Substitutions in a nanobody designed against an Agreia protein

The starting design was a 118-residue nanobody modelled against the Activator of Hsp90 ATPase homologue 1/2-like C-terminal domain-containing protein from Agreia. All structures and effects on binding described here came from computational prediction, not from experiments.

Target sequence: MADYSRPNTSAGWDVGVRQTVLGSRKAVWAFLVGEGLPLWLGKTTKLPLVKGAAYETDDDITGRVLSVQPGVDLRVSWRPGEWNHDSTLQLSLKEADGATTISFHQQKLTSRDERKMMLGRWKGVASDLEKALKRQAK

Starting nanobody: QVQLVESGGGLVQPGGSLRLSCAASGFTFSKAMMNWYRQVPGQGLEWVTSIDPSGDDFYADSVKGRFTVSRDNPKSTVSLQMNSLKPEDTGVYYCMANIRGPEDIDHWGQGTQVTVSS

In silico complex, binder last:
Amino acid sequence: MADYSRPNTSAGWDVGVRQTVLGSRKAVWAFLVGEGLPLWLGKTTKLPLVKGAAYETDDDITGRVLSVQPGVDLRVSWRPGEWNHDSTLQLSLKEADGATTISFHQQKLTSRDERKMMLGRWKGVASDLEKALKRQAK
Amino acid sequence: QVQLVESGGGLVQPGGSLRLSCAASGFTFSKAMMNWYRQVPGQGLEWVTSIDPSGDDFYADSVKGRFTVSRDNPKSTVSLQMNSLKPEDTGVYYCMANIRGPEDIDHWGQGTQVTVSS
């Protein structure tokens, strides 16, 4: 798992995590926007794949879909209820050699402490996704 | 100058089939991700299916196994074969192109009506 995050003092802080998983881009996408939603987005069973559509999870995360290219890229706003600001969360997929790399990139974080907390969260998510997709691939 | 023109909609009974077509012009079709969306009464806009430049296809769970998307790059067309149609499939179907470049711009057609009713 690679960590490519860095501070961005002019547009807020950002963080990035990458994880290579077993499976095709098609299978990984289907998991991420279906059964895998609770692992990364929040407690929900659905995400409308429509630019501009709003979503809300059972664990009080809200946002909107900002862009969608199925199998390639998904960008949402992502705000836990305790925050007073939005963030931007982007998923990207790249397939090579029978495996797929999932990249998470989050922007508009408001402090170094918030960035550190989110880095820990996305590292945990990346690990959970790797394990879940490994079991699915068997 | 980008144009997407859908056709093939109509009235069909439940269990029937329709084939939608989308004629594209004004951009490099072979490099675009092509998409079908539908406006369902009472539910708003819904993603249905996509096909990327390499021919990889993606489907919403609600249409998997019943709908097939295809593209014909020489003719600059994308098609949607819809089988085993249900009343829930009723809506206006839109073709949409994602054109990757310095400006990621989504281009939409005007839509074609599909009505599934007995």

Residues are numbered sequentially along each chain, not by an antibody scheme. The nanobody sat over the target's Pro70 loop, surrounding the proline with Met33, Trp47, Ser50 and Phe58. In CDR2, its second binding loop, Asp52 and Asp56 formed salt bridges with target Arg25, and Asp57 with target Lys26. Framework residues Tyr37, Leu45 and Trp47 covered the target loop bearing Leu49 and Val50, while Asn98 and Arg100 of CDR3 rested against target Gln69.

1. Met33Leu, in CDR1, had a negative predicted effect relative to the starting design. Methionine had lain against target Gln69 and Pro70, whereas the leucine variant could not be placed with confidence. A shorter, branched side chain may have fitted that surface less well.

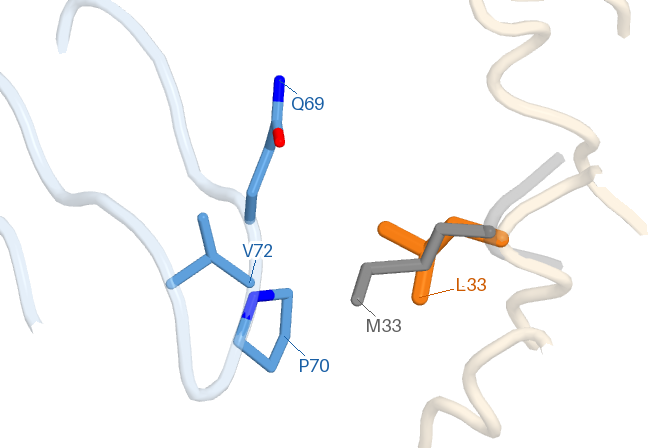
Met33Leu beside target Gln69, Pro70 and Val72, with the old side chain in gray, the new one in orange and target residues in blue. Each close-up shows one of several predicted models, with close polar atoms joined by dashes; the text counts only contacts that most of the models share.

2. For Ser50Ala, in CDR2, the predicted effect was positive, and this variant became the running best. Both side chains touched target Pro70. Removing the hydroxyl probably gave the nonpolar proline ring a better-matched neighbour, since burying a polar group has a cost.

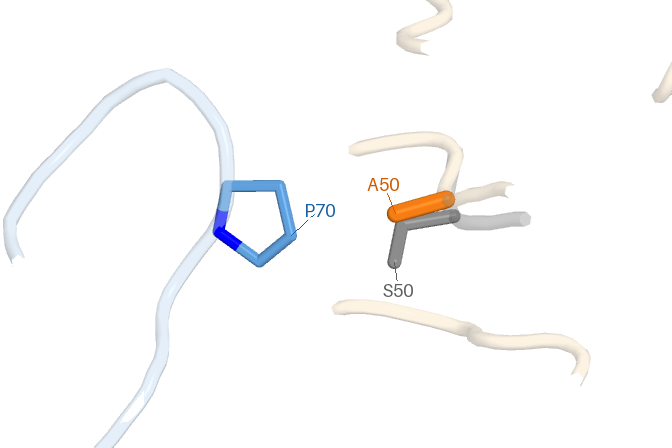
Ser50Ala beside target Pro70.

3. Asn35Asp, in CDR1, had a strongly negative predicted effect. Asparagine had only grazed target Pro70, and no reliable pose emerged with aspartate. The two are nearly the same size, so a negative charge near the proline was the likely difficulty.

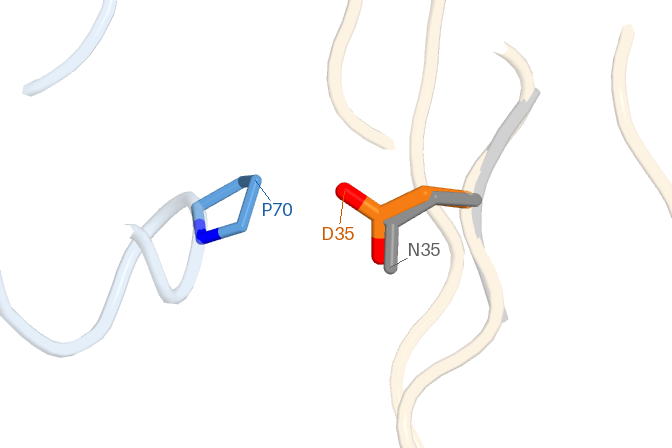
Asn35Asp, laid onto the earlier design's pose, with target Pro70.

4. The predicted effect of Asp57Trp, in CDR2, was negative. A salt bridge to target Lys26 gave way to packing against that lysine, while binder Asp56 switched from touching the lysine to forming a salt bridge with it. The neighbour's new pairing apparently did not make up for the substitution.

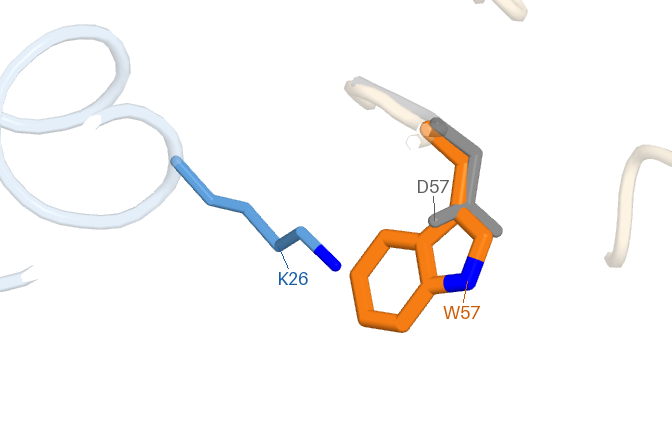
Asp57Trp next to target Lys26.

5. Met33Tyr had a positive predicted effect and joined Ala50 in the running best. Tyrosine kept the contact with target Gln69 and reached target Val72 in place of Pro70. Target Gln69 also changed hydrogen-bond partners, from binder Asn98 to Asn35, and binder Asp56 lost its packing against target Lys26. The broad ring may have covered the target's strand residues better, though the rearranged hydrogen bond could also have contributed.

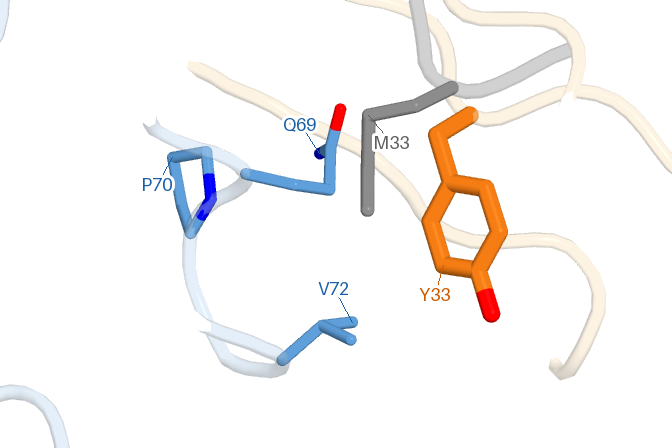
Met33Tyr with target Gln69, Pro70 and Val72.

6. With Phe58Tyr, in CDR2, the predicted effect was strongly negative. Phenylalanine had nestled among target Lys26, Trp29, Pro70 and Gly71, between a helix and a loop. The variant gave no dependable pose, suggesting that this niche had little tolerance for even one added hydroxyl.

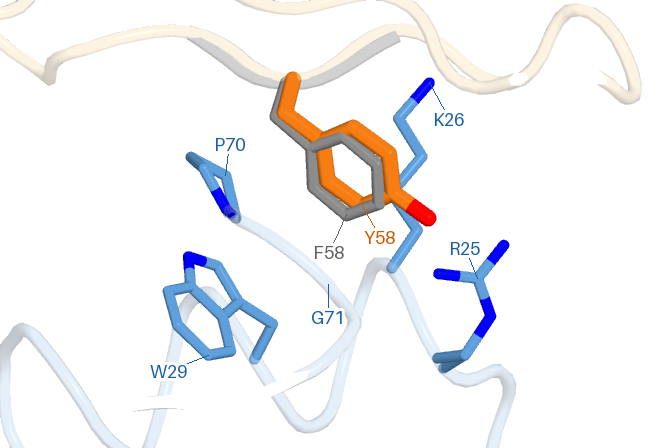
Phe58Tyr, laid onto the earlier design's pose, among target Arg25, Lys26, Trp29, Pro70 and Gly71.

7. Phe58Leu produced a large negative predicted effect. Leucine still met target Lys26 and Pro70 but lost Trp29 and Gly71. Being hydrophobic was evidently not enough, and the size and flat shape of the ring seemed necessary to fill the site.

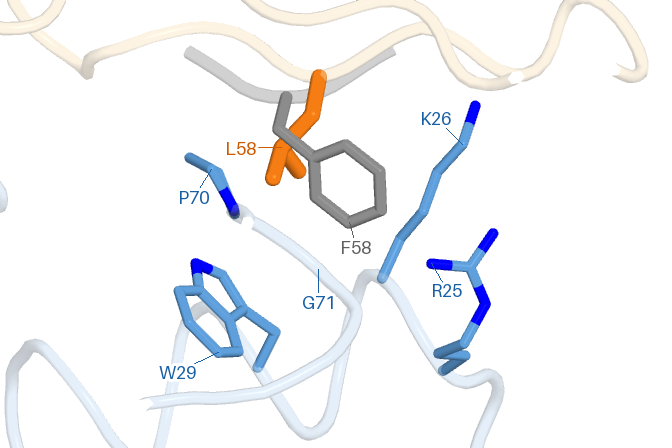
Phe58Leu among target Arg25, Lys26, Trp29, Pro70 and Gly71.

8. The predicted effect of Tyr33Gln was sharply negative. Glutamine stayed against target Gln69 and hydrogen-bonded to the backbone of target Pro70, but left target Val72. Binder Asn98 took back the Gln69 hydrogen bond from Asn35, and binder Asp56 again touched target Lys26. A salt bridge from binder Arg100 to target Asp73, present in the running best, also disappeared. The tyrosine therefore seemed to support its neighbours' contacts as well as making its own.

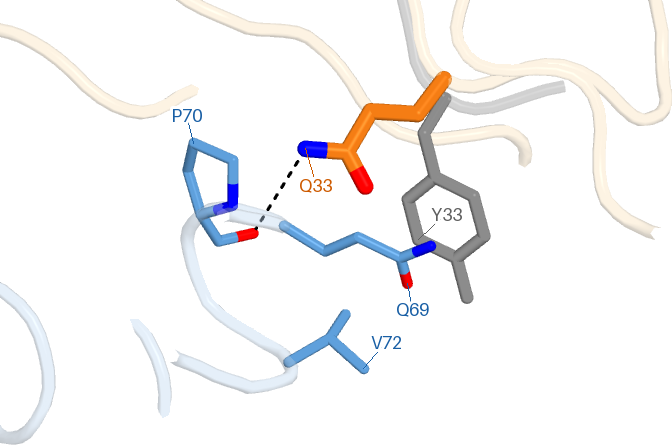
Tyr33Gln with target Gln69, Pro70 and Val72.

9. Asn35Gln lengthened the side chain by one carbon, with a strongly negative predicted effect. The hydrogen bond to target Gln69 was replaced by contact with target Pro70, and binder Arg100 lost its bridge to target Asp73. The amide was retained, so its placement was probably what mattered.

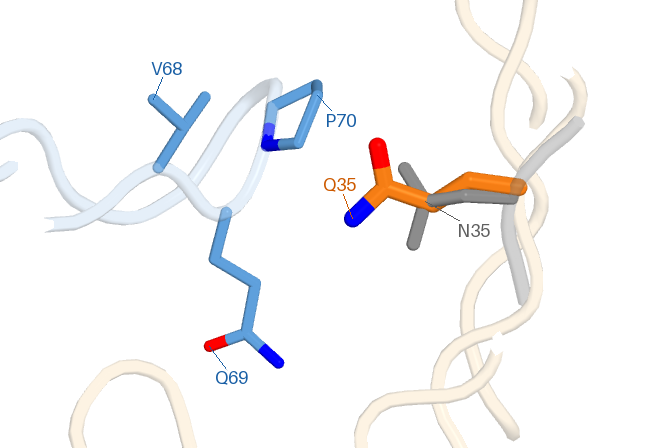
Asn35Gln near target Val68, Gln69 and Pro70.

10. For Arg100Lys, in CDR3, the predicted effect was large and negative. Arginine had paired with target Asp73, but lysine merely brushed target Gln69 and Val72, and binder Asn35 lost its hydrogen bond to Gln69. Charge alone did not preserve the pairing, perhaps because lysine lacks arginine's reach and broad, hydrogen-bonding guanidinium group.

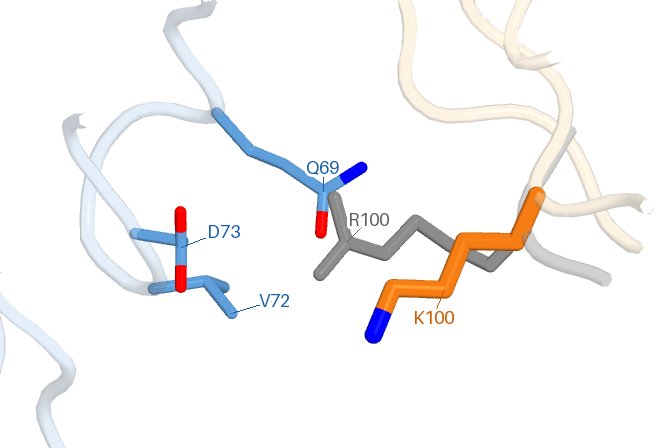
Arg100Lys with target Gln69, Val72 and Asp73.

11. Arg100Trp had a strongly negative predicted effect. Tryptophan could not supply the charge that had paired with target Asp73, and the modelled complex was too uncertain to show new contacts. Bulk appeared to be no substitute for the salt bridge.

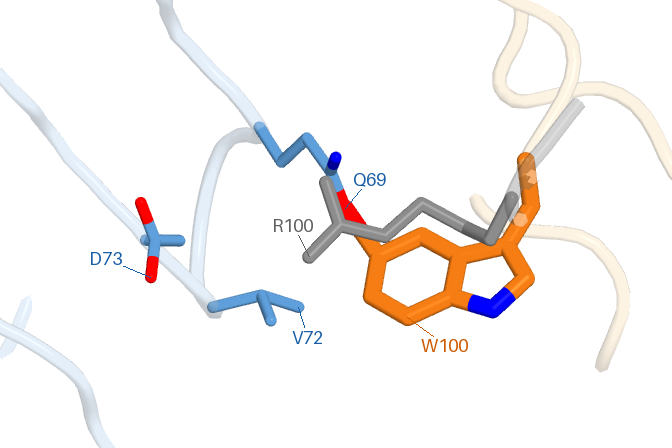
Arg100Trp near target Gln69, Val72 and Asp73.

12. With Arg100Tyr, the predicted effect was heavily negative. Target Asp73 was deprived of its charged partner, and the nanobody's placement was unreliable. The aromatic side chain that suited binder position 33 apparently did not suit a position facing a carboxylate.

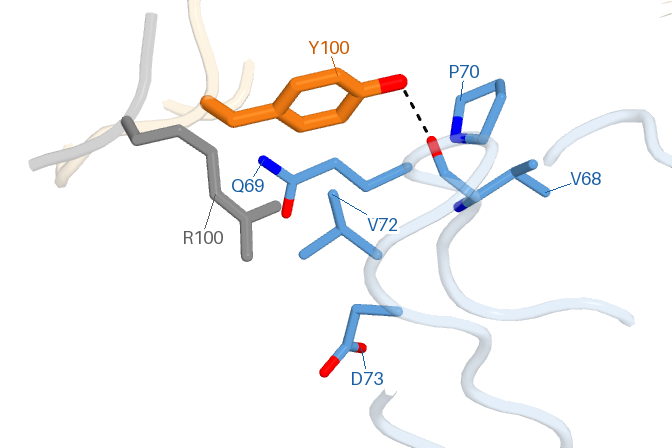
Arg100Tyr with target Val68, Gln69, Pro70, Val72 and Asp73.

13. Arg100Glu reversed the charge, and its predicted effect was strongly negative. Glutamate made no lasting contact with the target, plausibly because target Asp73 repelled it. Binder Asn98 replaced Asn35 as the hydrogen-bond partner of target Gln69, and binder Pro102 came against that glutamine, but these contacts did not compensate.

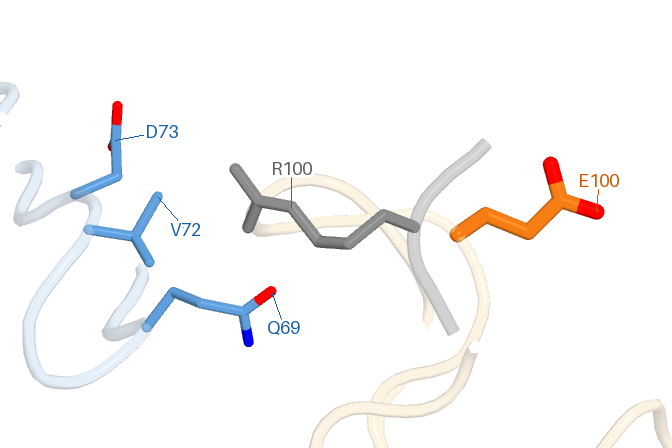
Arg100Glu with target Gln69, Val72 and Asp73.

14. The predicted effect of Asn98Lys, in CDR3, was positive, and it was carried forward with Tyr33 and Ala50. Asparagine had by then only skimmed target Gln69, whereas lysine lay against it. No new salt bridge appeared, so the benefit may have come from lysine's longer hydrocarbon stem more than from its charge.

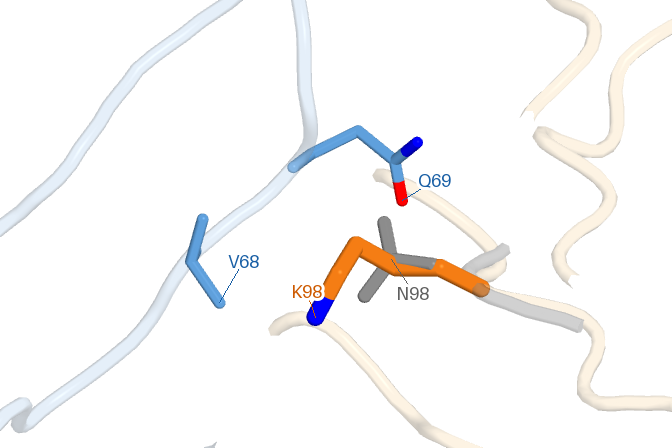
Asn98Lys beside target Val68 and Gln69.

15. Ala50Asn brought a large negative predicted effect. Asparagine kept the contact with target Pro70 and added a hydrogen bond to its backbone, but binder Tyr37 lost its bond to the backbone of target Leu49. The larger, polar side chain may have shifted the nanobody, gaining a local bond at the expense of the overall fit.

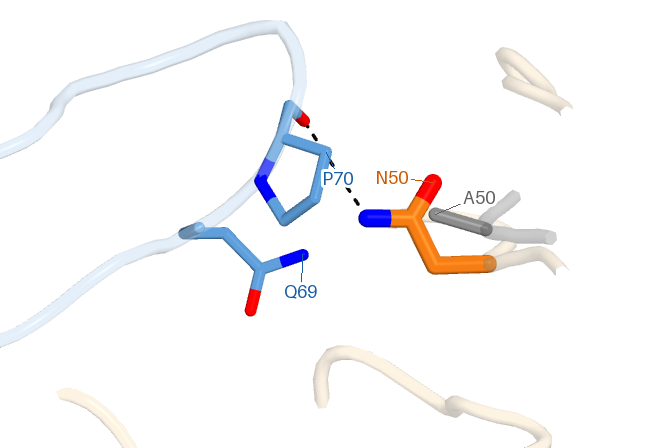
Ala50Asn beside target Gln69 and Pro70.

16. For Phe58Gln, the predicted effect was strongly negative. The ring that had touched target Lys26, Trp29, Pro70 and Gly71 was gone, and no trustworthy pose was found. A flexible, polar amide was presumably a poor match for this largely nonpolar niche.

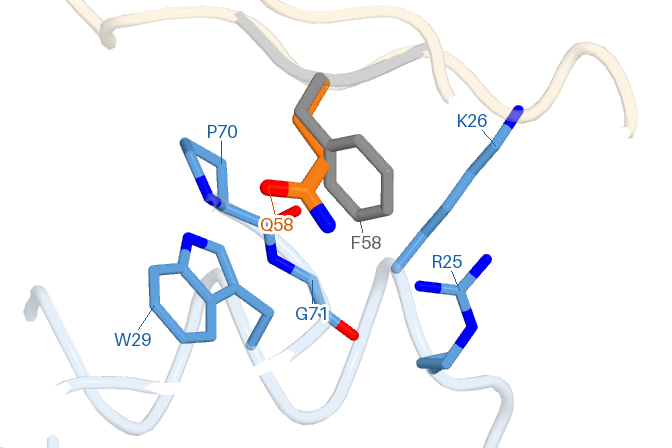
Phe58Gln, laid onto the earlier design's pose, among target Arg25, Lys26, Trp29, Pro70 and Gly71.

17. Asn35Ser had a sharply negative predicted effect. Serine lost the hydrogen bond to target Gln69 and found no consistent contact of its own, while binder Tyr33 came away from target Val72. Together with the aspartate and glutamine variants, this suggested a need for a neutral amide of just asparagine's length.

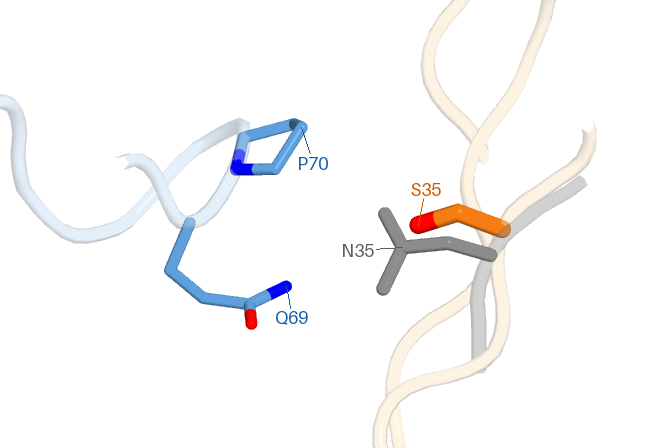
Asn35Ser near target Gln69 and Pro70.

18. The predicted effect of Phe58Thr was strongly negative. Threonine lost target Trp29 and made only glancing contact with target Lys26, Pro70 and Gly71. Binder Ala50 also left Pro70, although binder Lys98 gained a hydrogen bond to the backbone of target Val68. The small side chain probably left the niche underfilled and loosened the packing around the proline.

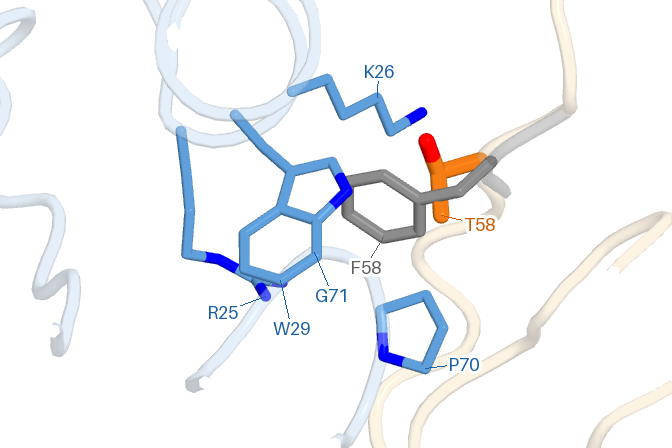
Phe58Thr among target Arg25, Lys26, Trp29, Pro70 and Gly71.

The best design overall was variant 14, which combined Met33Tyr, Ser50Ala and Asn98Lys. Their joint predicted effect relative to the start was strongly positive, and the interface was modelled with confidence.

Final nanobody: QVQLVESGGGLVQPGGSLRLSCAASGFTFSKAYMNWYRQVPGQGLEWVTAIDPSGDDFYADSVKGRFTVSRDNPKSTVSLQMNSLKPEDTGVYYCMAKIRGPEDIDHWGQGTQVTVSS

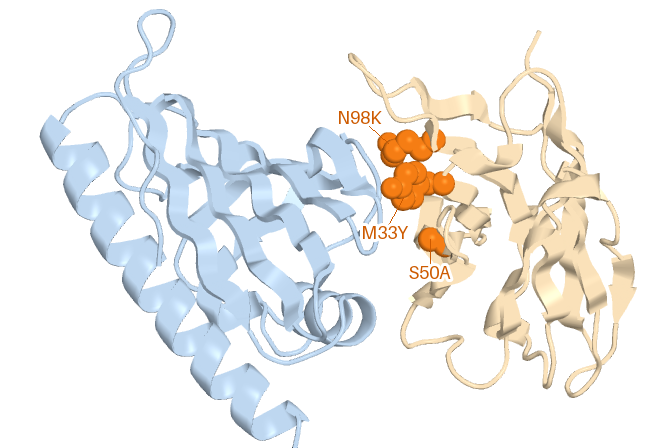
The final complex, with the target in pale blue, the binder in pale orange and the side chains that differ from the start as orange spheres.

Against this target, the predictions favored close nonpolar packing around target Pro70, with a small alanine at binder position 50 and a phenylalanine at 58 that also reached target Trp29. Around target Gln69, they favored the binder's Tyr33 ring, the Asn35 hydrogen bond and the long Lys98 side chain, with binder Arg100 pairing with nearby target Asp73. The binder's aspartates at 52, 56 and 57 complemented target Arg25 and Lys26, and its Tyr37, Leu45 and Trp47 covered target Leu49 and Val50, although of these binder positions only 57 was varied.

The predictions argued against polar bulk at binder position 50, a hydroxylated ring or a nonaromatic side chain at 58, leucine or glutamine at 33, altered length or charge at 35, tryptophan at 57, and every replacement tried for Arg100, even lysine. They favored keeping the surrounding contacts intact over adding a hydrogen bond that disturbed them.